Antibody Fv designs against a Sphingomonas PepSY domain

The surface covered by the binder comprised one face of a helix, the loop following it and a neighbouring strand, with small contributions from elsewhere. It belonged to a PepSY domain-containing protein from an unclassified Sphingomonas. All structures and binding outcomes described here were computed rather than measured.

Target sequence: MKTLALIATGLMIAPAPARADQPGQDWISIGQAERVLHREGYRLIEIEPEDDHWEGEATRHGRTWDFRMSPKTGRIIAMEPDTD

Starting antibody Fv: VH: DVQLQESGPSLVKPSQTLSLTCSVTGDSVTDDFWSWIRKFPGNRLEYMGYVDVDGDAYYNPSLKSRISITRDTSKNQYYLDLNSVTTEDTATYYCANFSGEYWGQGTLVTVSA VL: DIVLTQSPATLSVTPGNSVSLSCRASQSVNALLHWYQQKSHESPRLLIKYASFRESGIPSRFRGRGRGTRFRLSINSVETEDFGMYFCQQTHGRNSTFGGGTKLEIK

This is the structural model for those sequences.
Amino acid sequence: MKTLALIATGLMIAPAPARADQPGQDWISIGQAERVLHREGYRLIEIEPEDDHWEGEATRHGRTWDFRMSPKTGRIIAMEPDTD
Amino acid sequence: DVQLQESGPSLVKPSQTLSLTCSVTGDSVTDDFWSWIRKFPGNRLEYMGYVDVDGDAYYNPSLKSRISITRDTSKNQYYLDLNSVTTEDTATYYCANFSGEYWGQGTLVTVSA
Amino acid sequence: DIVLTQSPATLSVTPGNSVSLSCRASQSVNALLHWYQQKSHESPRLLIKYASFRESGIPSRFRGRGRGTRFRLSINSVETEDFGMYFCQQTHGRNSTFGGGTKLEIK
């Protein structure tokens, strides 16, 4: 019977029912992410979890920056001015 | 583990300057933003201001003419000075990091003749 | 300044029941809305950052929701240690502000 083939197919699909709008279980906390940004002089104004990074906006000296951050280490991957 | 402790007088006379110290352990005062918040009788909280990692301070507009927040990186402390106090400044004063993760235990300051 | 209005001012509940606390902003704060608990003679304790993210060590019965001007804190199956004051704070404006608080008390 083909019932056994369904098991393999089901296992391939099940891992992604959750959207990436919640941080992974082993991600750094929002507080930790905010402190990483503070050490670099940025004030956090928006943050969202994505599939494989924190993404958001921060300010420093009156300018807005778009950032991406490693979810498990808090390393800032990208920091780009939000021009205009 | 980060810990904060307020210190300073508990009684201040009207027209004087209220000066408080926050001692920080477990983190460097240069590695975060540091706030002062106060709680009035009746459970109203007021954000007073903060100092950033560059030592620049940002103040509640209602206090801007009377408030100063500074730091001493060699002592790992930051400070509140509130000038020209009145009885309306009677409150429990808290130091905290900007994100709100760490708070001191608070110190009651009474402004009275 | 952005005014945060919390309601109700007092909420009486029997332990085991669930409650929902409201915080409304006078203008949009996007998701820069945070929730604190303060018990008698204690400092504020951070519960929820950025509307919905629980801080480390906060029980899962605490849930935050909202964006823009309307925010709620839910406590499912209230426990006796949950009684106290609850405050919302916004950090979107140039000047951060707090709500007036909700007192959660035993019925």
């Amino acid at each position: 019977m083909k019932t056994l083939a369904l098991i393999a197919t089901g296992l391939m699909i099940a891992p992604a029912p959750a959207r990436a709008d919640q941080p992974g279980q082993d991600w750094i906390s929002i507080g930790q992410a905010e402190r990483v940004l503070h050490r670099e002089g940025y004030r956090l104004i928006e943050i969202e979890p994505e599939d494989d990074h924190w993404e958001g906006e921060a300010t420093r000296h009156g300018r807005t920056w778009d950032f991406r951050m490693s979810p498990k280490t808090g390393r800032i991957i990208a920091m780009e001015p939000d021009t205009d | 583990d980060v810990q904060l402790q307020e210190s300073g007088p508990s009684l201040v006379k009207p027209s004087q300057t209220l000066s408080l110290t926050c001692s920080v352990t477990g983190d460097s005062v240069t590695d975060d933003f540091w706030s002062w918040i106060r709680k009035f009788p009746g459970n109203r909280l007021e954000y007073m201001g903060y100092v950033d990692v560059d030592g620049d301070a940002y103040y509640n507009p209602s206090l801007k003419s009377r408030i100063s927040i500074t730091r001493d990186t060699s002592k790992n402390q930051y400070y509140l000075d509130l000038n020209s106090v009145t009885t309306e400044d009677t409150a429990t004063y808290y130091c905290a990091n900007f994100s709100g993760e760490y708070w001191g235990q608070g110190t009651l300051v009474t402004v009275s003749a | 300044d952005i005014v945060l209005t919390q309601s109700p001012a007092t909420l009486s509940v029997t332990p085991g029941n669930s409650v929902s606390l409201s915080c409304r902003a006078s203008q949009s704060v996007n998701a820069l809305l945070h929730w604190y608990q303060q018990k008698s003679h204690e400092s504020p304790r951070l519960l929820i950052k950025y509307a919905s993210f629980r801080e480390s060590g906060i029980p899962s019965r605490f849930r935050g929701r909202g964006r823009g001007t309307r925010f709620r804190l839910s406590i499912n199956s209230v426990e006796t240690e949950d009684f106290g004051m609850y405050f919302c704070q916004q950090t979107h404006g140039r000047n951060s502000t707090f709500g007036g608080g909700t007192k959660l008390e035993i019925k």

Numbering runs sequentially along each chain. Residues labelled heavy or light belong to the antibody, and each design was compared with the parent sequence, the best obtained up to that point.

1. Aspartate in place of light Gly93, in CDR-L3, left predicted affinity about the same. Glycine had made a backbone hydrogen bond with target Arg43, whereas aspartate hardly reached that residue and formed no salt bridge. Heavy Phe98 also lost contact with Arg43, while heavy Asp32 gained contact with target Arg35. The change was not retained.

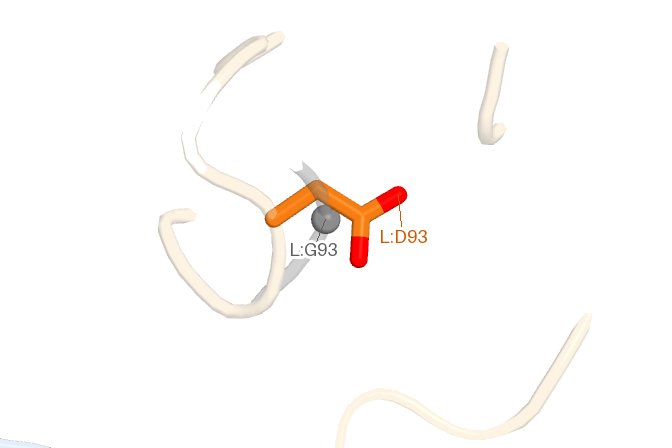
Aspartate in place of light Gly93, with the old binder laid onto the new pose and no target residue near enough to draw; close-ups show old side chains in gray, new ones in orange and target residues in blue. In every panel, a dashed line is a polar contact in that particular model; a bond that most other predictions lack is treated as absent in the text.

2. With histidine in place of light Tyr50, in CDR-L2, the modelled interface was of similar quality. The smaller ring still lay against target Ile30, Leu44 and Ile47, but gave up the hydrogen bond to target Glu34. Heavy Asp31 meanwhile formed a salt bridge with target Arg39. Covering the hydrophobic patch may have mattered more than the lost bond. Tyrosine was kept.

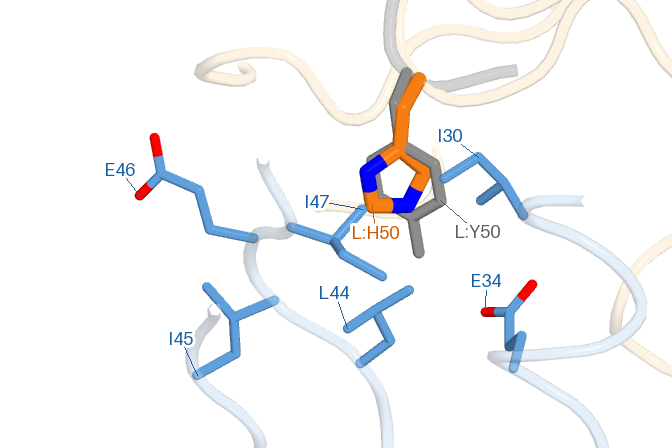
Histidine in place of light Tyr50, with target Ile30, Glu34 and Leu44 to Ile47.

3. Serine in place of light Thr91, in CDR-L3, produced neither a predicted gain nor a loss. Both residues bonded to target Arg43 through the backbone, an interaction that needed no threonine methyl group. A salt bridge from heavy Asp54 to target Arg60 and a hydrogen bond from heavy Tyr102 to target Arg35 disappeared without evident cost. The parent sequence stood.

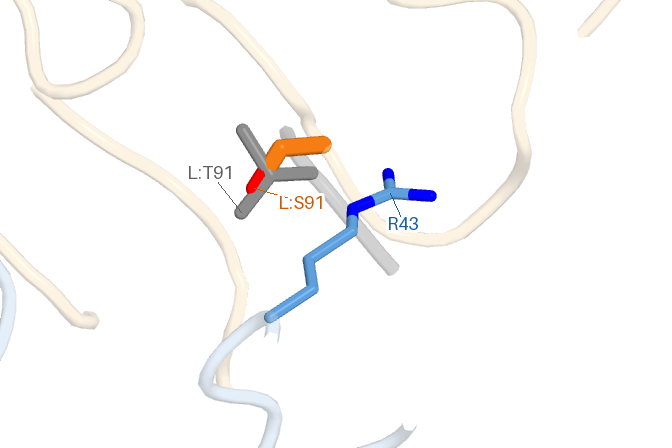
Serine in place of light Thr91, beside target Arg43.

4. Tyrosine in place of heavy Phe98, asparagine in place of light Leu32 and threonine in place of light Gly93 together gave a predicted gain. The CDR-H3 tyrosine preserved the ring's packing on target His38 and Arg43. In CDR-L1, asparagine still touched target Ile45 and added a hydrogen bond to its backbone, a good use of an amide beside an exposed strand. Light Thr93 lacked glycine's bond to Arg43, and light Phe53 parted from target Trp54. The new bond plausibly helped, although no change was tested alone. All three entered the parent sequence.

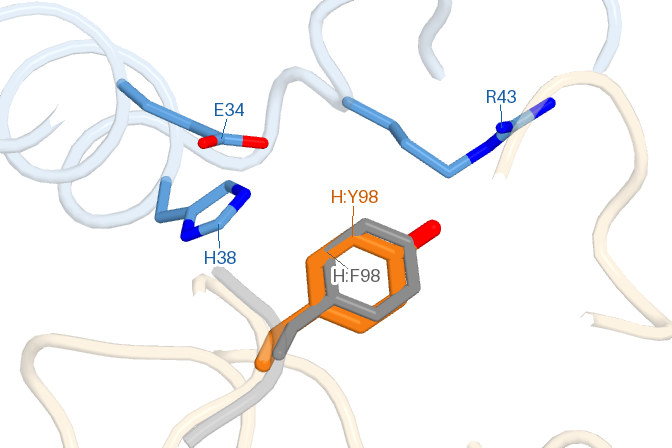
Tyrosine in place of heavy Phe98, with target Glu34, His38 and Arg43.

5. The next design had tyrosine in place of heavy Phe33, arginine in place of heavy Tyr102 and isoleucine in place of light Asn32, and its predicted affinity was much lower. In CDR-H1, phenylalanine had rested on target His38, Gly41, Tyr42 and Arg43. Tyrosine bonded to the Tyr42 backbone but no longer packed on Gly41 or Tyr42. The CDR-H3 arginine lost contact with target Arg35, perhaps through charge repulsion, and isoleucine could not supply the side-chain hydrogen bond to target Ile45. Any of these might have been responsible, and none was retained.

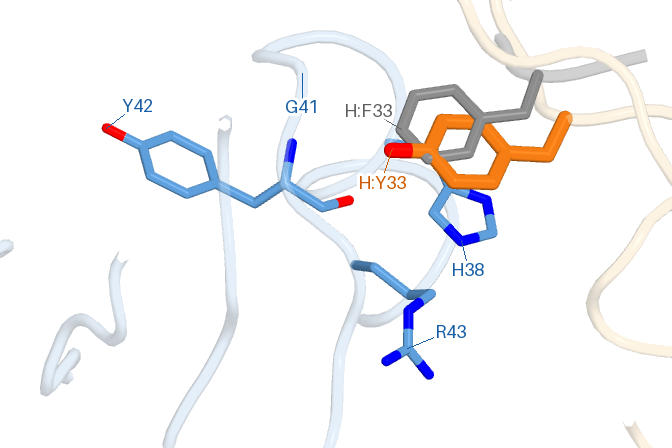
Tyrosine in place of heavy Phe33, with target His38, Gly41, Tyr42 and Arg43.

6. Tyrosine in place of heavy Asp32, tryptophan in place of heavy Asp54 and phenylalanine in place of light Tyr50 brought a large predicted loss. Heavy position 32, in CDR-H1, exchanged its hydrogen bond to target His38 for bonding and packing with target Arg35. In CDR-H2, tryptophan settled on target Gly41, whereas aspartate had only grazed target Arg60 and His61. Phenylalanine covered the same hydrophobic patch but, lacking a hydroxyl, lost the bonds to target Glu34 and the Leu44 backbone. Since histidine had shed the Glu34 bond harmlessly, that alone seemed an insufficient explanation. The design was discarded.

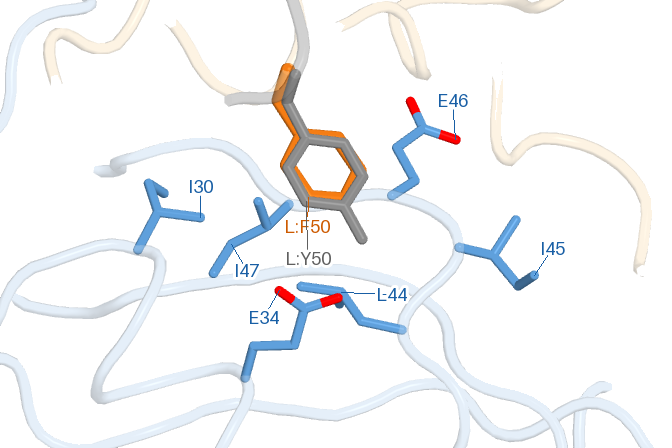
Phenylalanine in place of light Tyr50, with target Ile30, Glu34 and Leu44 to Ile47.

7. When tyrosine in place of heavy Phe33 was combined with leucine in place of heavy Tyr102 and histidine in place of light Asn32, the modelled interface deteriorated sharply. Of phenylalanine's partners, tyrosine retained only target His38, and leucine scarcely met target Arg35. Histidine preserved the bond to the target Ile45 backbone, but bonds from light Tyr50 to target Glu34 and from light Thr91 to target Arg43 were lost. This design and design 5 both altered heavy positions 33 and 102, so their effects could not be separated. The parent sequence was unchanged.

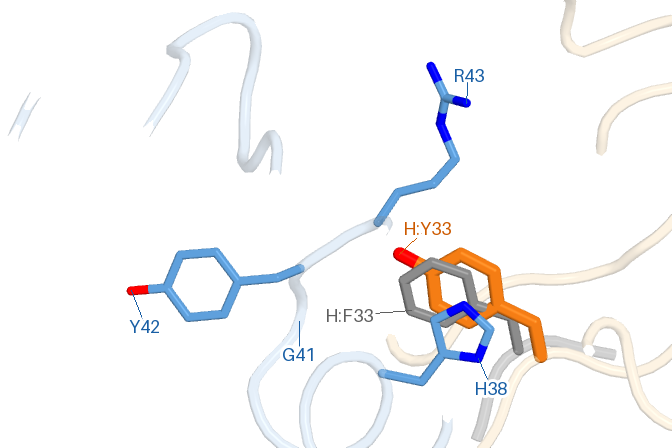
Tyrosine in place of heavy Phe33, shown against target His38 and Gly41 to Arg43.

8. Lysine in place of heavy Phe33, made alone, led to a large predicted loss. The complex could not be modelled with confidence, so no new contacts could be assigned. Lysine removed the ring lying across target His38 to Arg43 and brought positive charge to an arginine-rich surface. Together with the tyrosine designs, this suggested a preference for a nonpolar ring, and phenylalanine stayed.

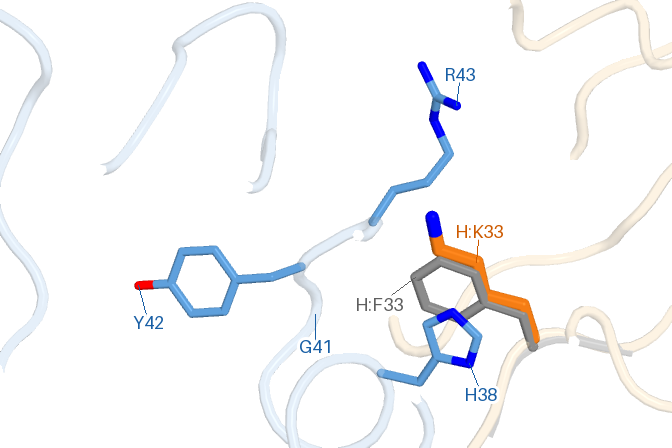
Lysine in place of heavy Phe33, laid onto the earlier design's pose, with target His38, Gly41, Tyr42 and Arg43.

9. With arginine in place of light Tyr50, predicted affinity was far lower. Again no reliable binding geometry emerged. Although target Glu34 offered an opposite charge, a flexible, charged side chain was probably a poor substitute for a ring over target Ile30, Leu44 and Ile47, a role that histidine had been able to fill. The change was dropped.

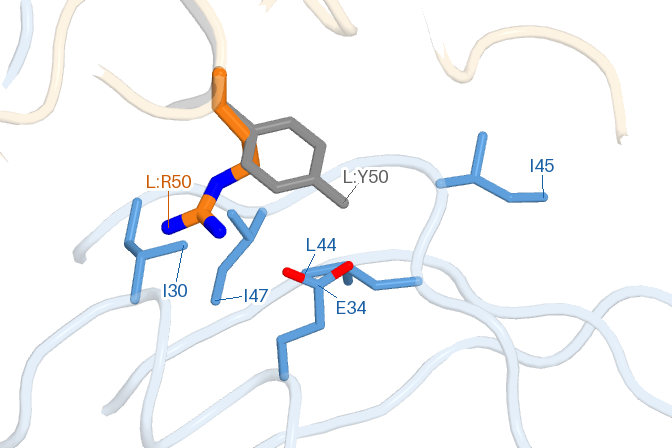
Arginine in place of light Tyr50, laid onto the earlier design's pose, with target Ile30, Glu34, Leu44, Ile45 and Ile47.

10. Isoleucine in place of light His92, in CDR-L3, improved the modelled interface. Histidine had only brushed target Arg43, whereas isoleucine made a backbone hydrogen bond with it. Its side chain cannot form such bonds, so it may have helped seat the loop, and in later models it also packed on target Ile45. The change was carried forward.

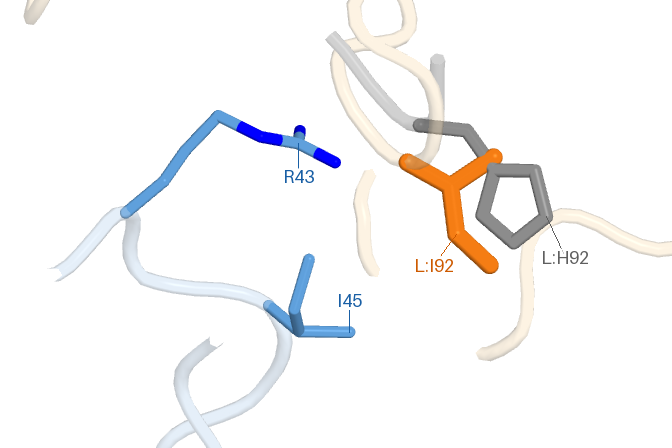
Isoleucine in place of light His92, with target Arg43 and Ile45.

11. For arginine in place of light Thr91, predicted affinity was higher. The backbone bond to target Arg43 persisted, and the long side chain formed a salt bridge with target Glu34, which light Lys49 relinquished. Heavy Asp31 moved from packing to a salt bridge with target Arg39, and heavy Val53 gained contact there, while heavy Glu101 left target Gly31. Reach and positive charge probably explained the advantage over threonine and serine. Arginine joined the parent sequence.

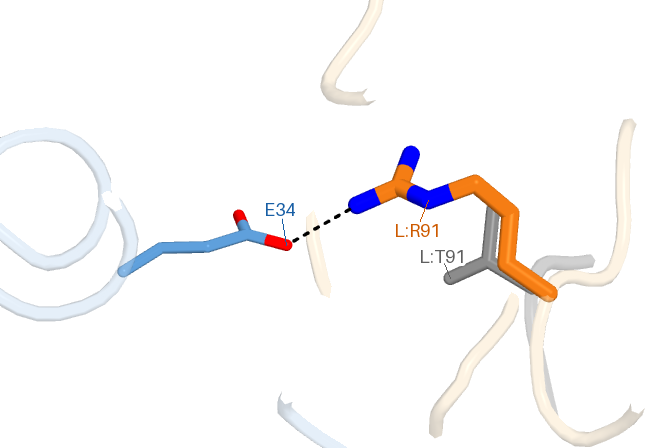
Arginine in place of light Thr91, with target Glu34.

12. Methionine in place of heavy Asp31, in CDR-H1, made little difference to predicted binding. The salt bridge with target Arg39 gave way to packing against the same residue. Arginine offers both a charged tip and an aliphatic stem, and either contact apparently sufficed. Aspartate remained.

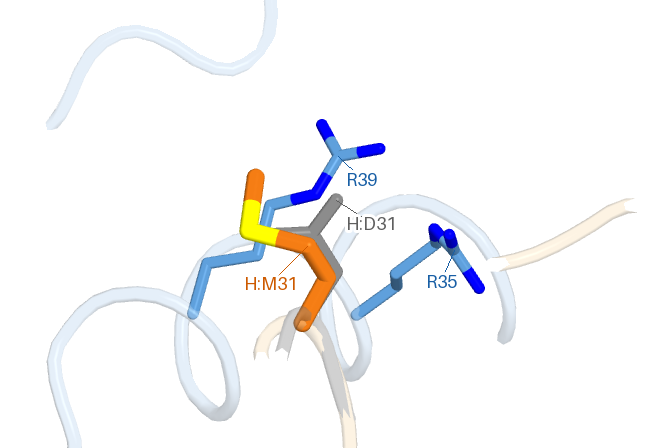
Methionine in place of heavy Asp31, with target Arg35 and Arg39.

13. Alanine in place of light Arg94, in CDR-L3, left the modelled interface essentially as good as before. Arginine had packed against target Arg43 despite their like charges. Alanine removed that pairing but also most of the contact, and heavy Tyr98 lost a hydrogen bond to Arg43. These effects may have cancelled, and the change was not adopted.

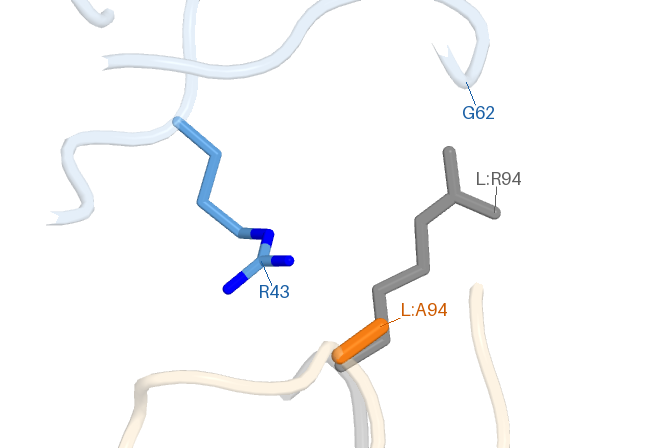
Alanine in place of light Arg94, with target Arg43 and Gly62.

14. Valine in place of heavy Asp27, leucine in place of heavy Tyr50 and isoleucine in place of heavy Val53 resulted in a predicted loss. Valine abolished a CDR-H1 salt bridge with target Arg35, although heavy Glu101 formed one instead. In CDR-H2, leucine lost tyrosine's marginal contact with target Arg43, and isoleucine extended valine's packing on target Arg39 to Gly41. Light Ile92 no longer packed on target Ile45. The contacts did not single out a cause, and all three changes were set aside.

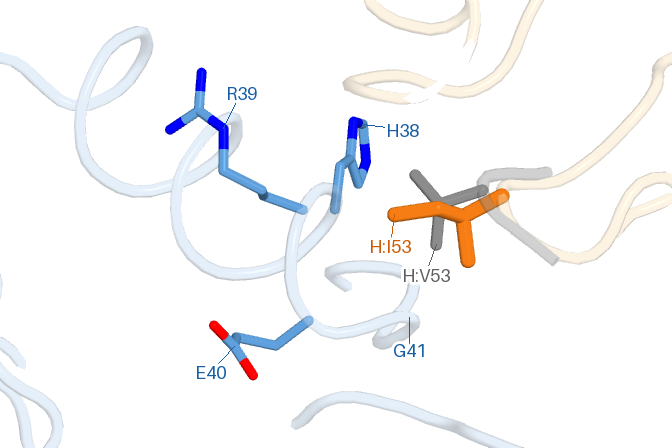
Isoleucine in place of heavy Val53, with target His38 to Gly41.

15. With glutamate in place of heavy Asp32, valine in place of light Arg91 and histidine in place of light Ile92, the modelled interface deteriorated. Glutamate kept the bond to target His38 and added a salt bridge with target Arg35. Both light positions retained backbone bonds to target Arg43, but valine lost the salt bridge with target Glu34 and histidine lost the packing on target Ile45. Light Lys49 paired with Glu34 again, while heavy Glu101 came unfavourably close to that acid. Removing two previously beneficial side chains was the likeliest cause, and the parent sequence was retained.

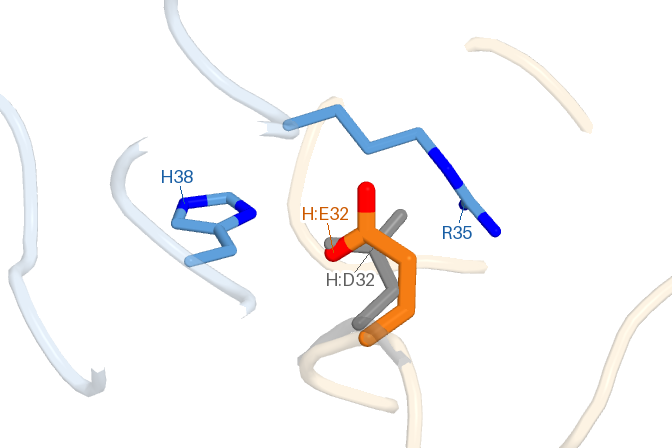
Glutamate in place of heavy Asp32, with target Arg35 and His38.

Design 11 was the best overall, with a confidently modelled interface and much higher predicted affinity than the starting antibody. It carried heavy Tyr98 and light Asn32, Arg91, Ile92 and Thr93.

Final sequence: VH: DVQLQESGPSLVKPSQTLSLTCSVTGDSVTDDFWSWIRKFPGNRLEYMGYVDVDGDAYYNPSLKSRISITRDTSKNQYYLDLNSVTTEDTATYYCANYSGEYWGQGTLVTVSA VL: DIVLTQSPATLSVTPGNSVSLSCRASQSVNANLHWYQQKSHESPRLLIKYASFRESGIPSRFRGRGRGTRFRLSINSVETEDFGMYFCQQRITRNSTFGGGTKLEIK

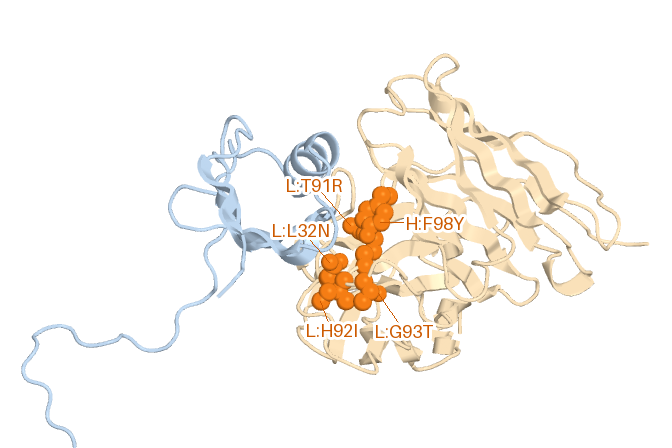
The whole final complex, with the target in pale blue, the binder in pale orange and side chains that differ from the start as orange spheres.

The predictions favoured an interface built on two aromatic residues: phenylalanine at heavy 33, over target His38 and Gly41 to Arg43, and a ring such as tyrosine or histidine at light 50, over target Ile30, Leu44 and Ile47. They also favoured arginine at light 91 to reach target Glu34, and isoleucine at light 92 beside target Arg43 and Ile45. Asparagine at light 32, bonded to the Ile45 backbone, and tyrosine at heavy 98 were supported only as part of a combined change. Acidic residues at heavy 27, 31 and 32 complemented target Arg35, Arg39 and His38, although heavy 31, like light 94, tolerated a nonpolar replacement. The clearest changes to avoid were lysine at heavy 33 and arginine at light 50, each putting a flexible positive side chain where a ring had been. Designs that replaced heavy Phe33 and Tyr102 together also fared poorly in the predictions.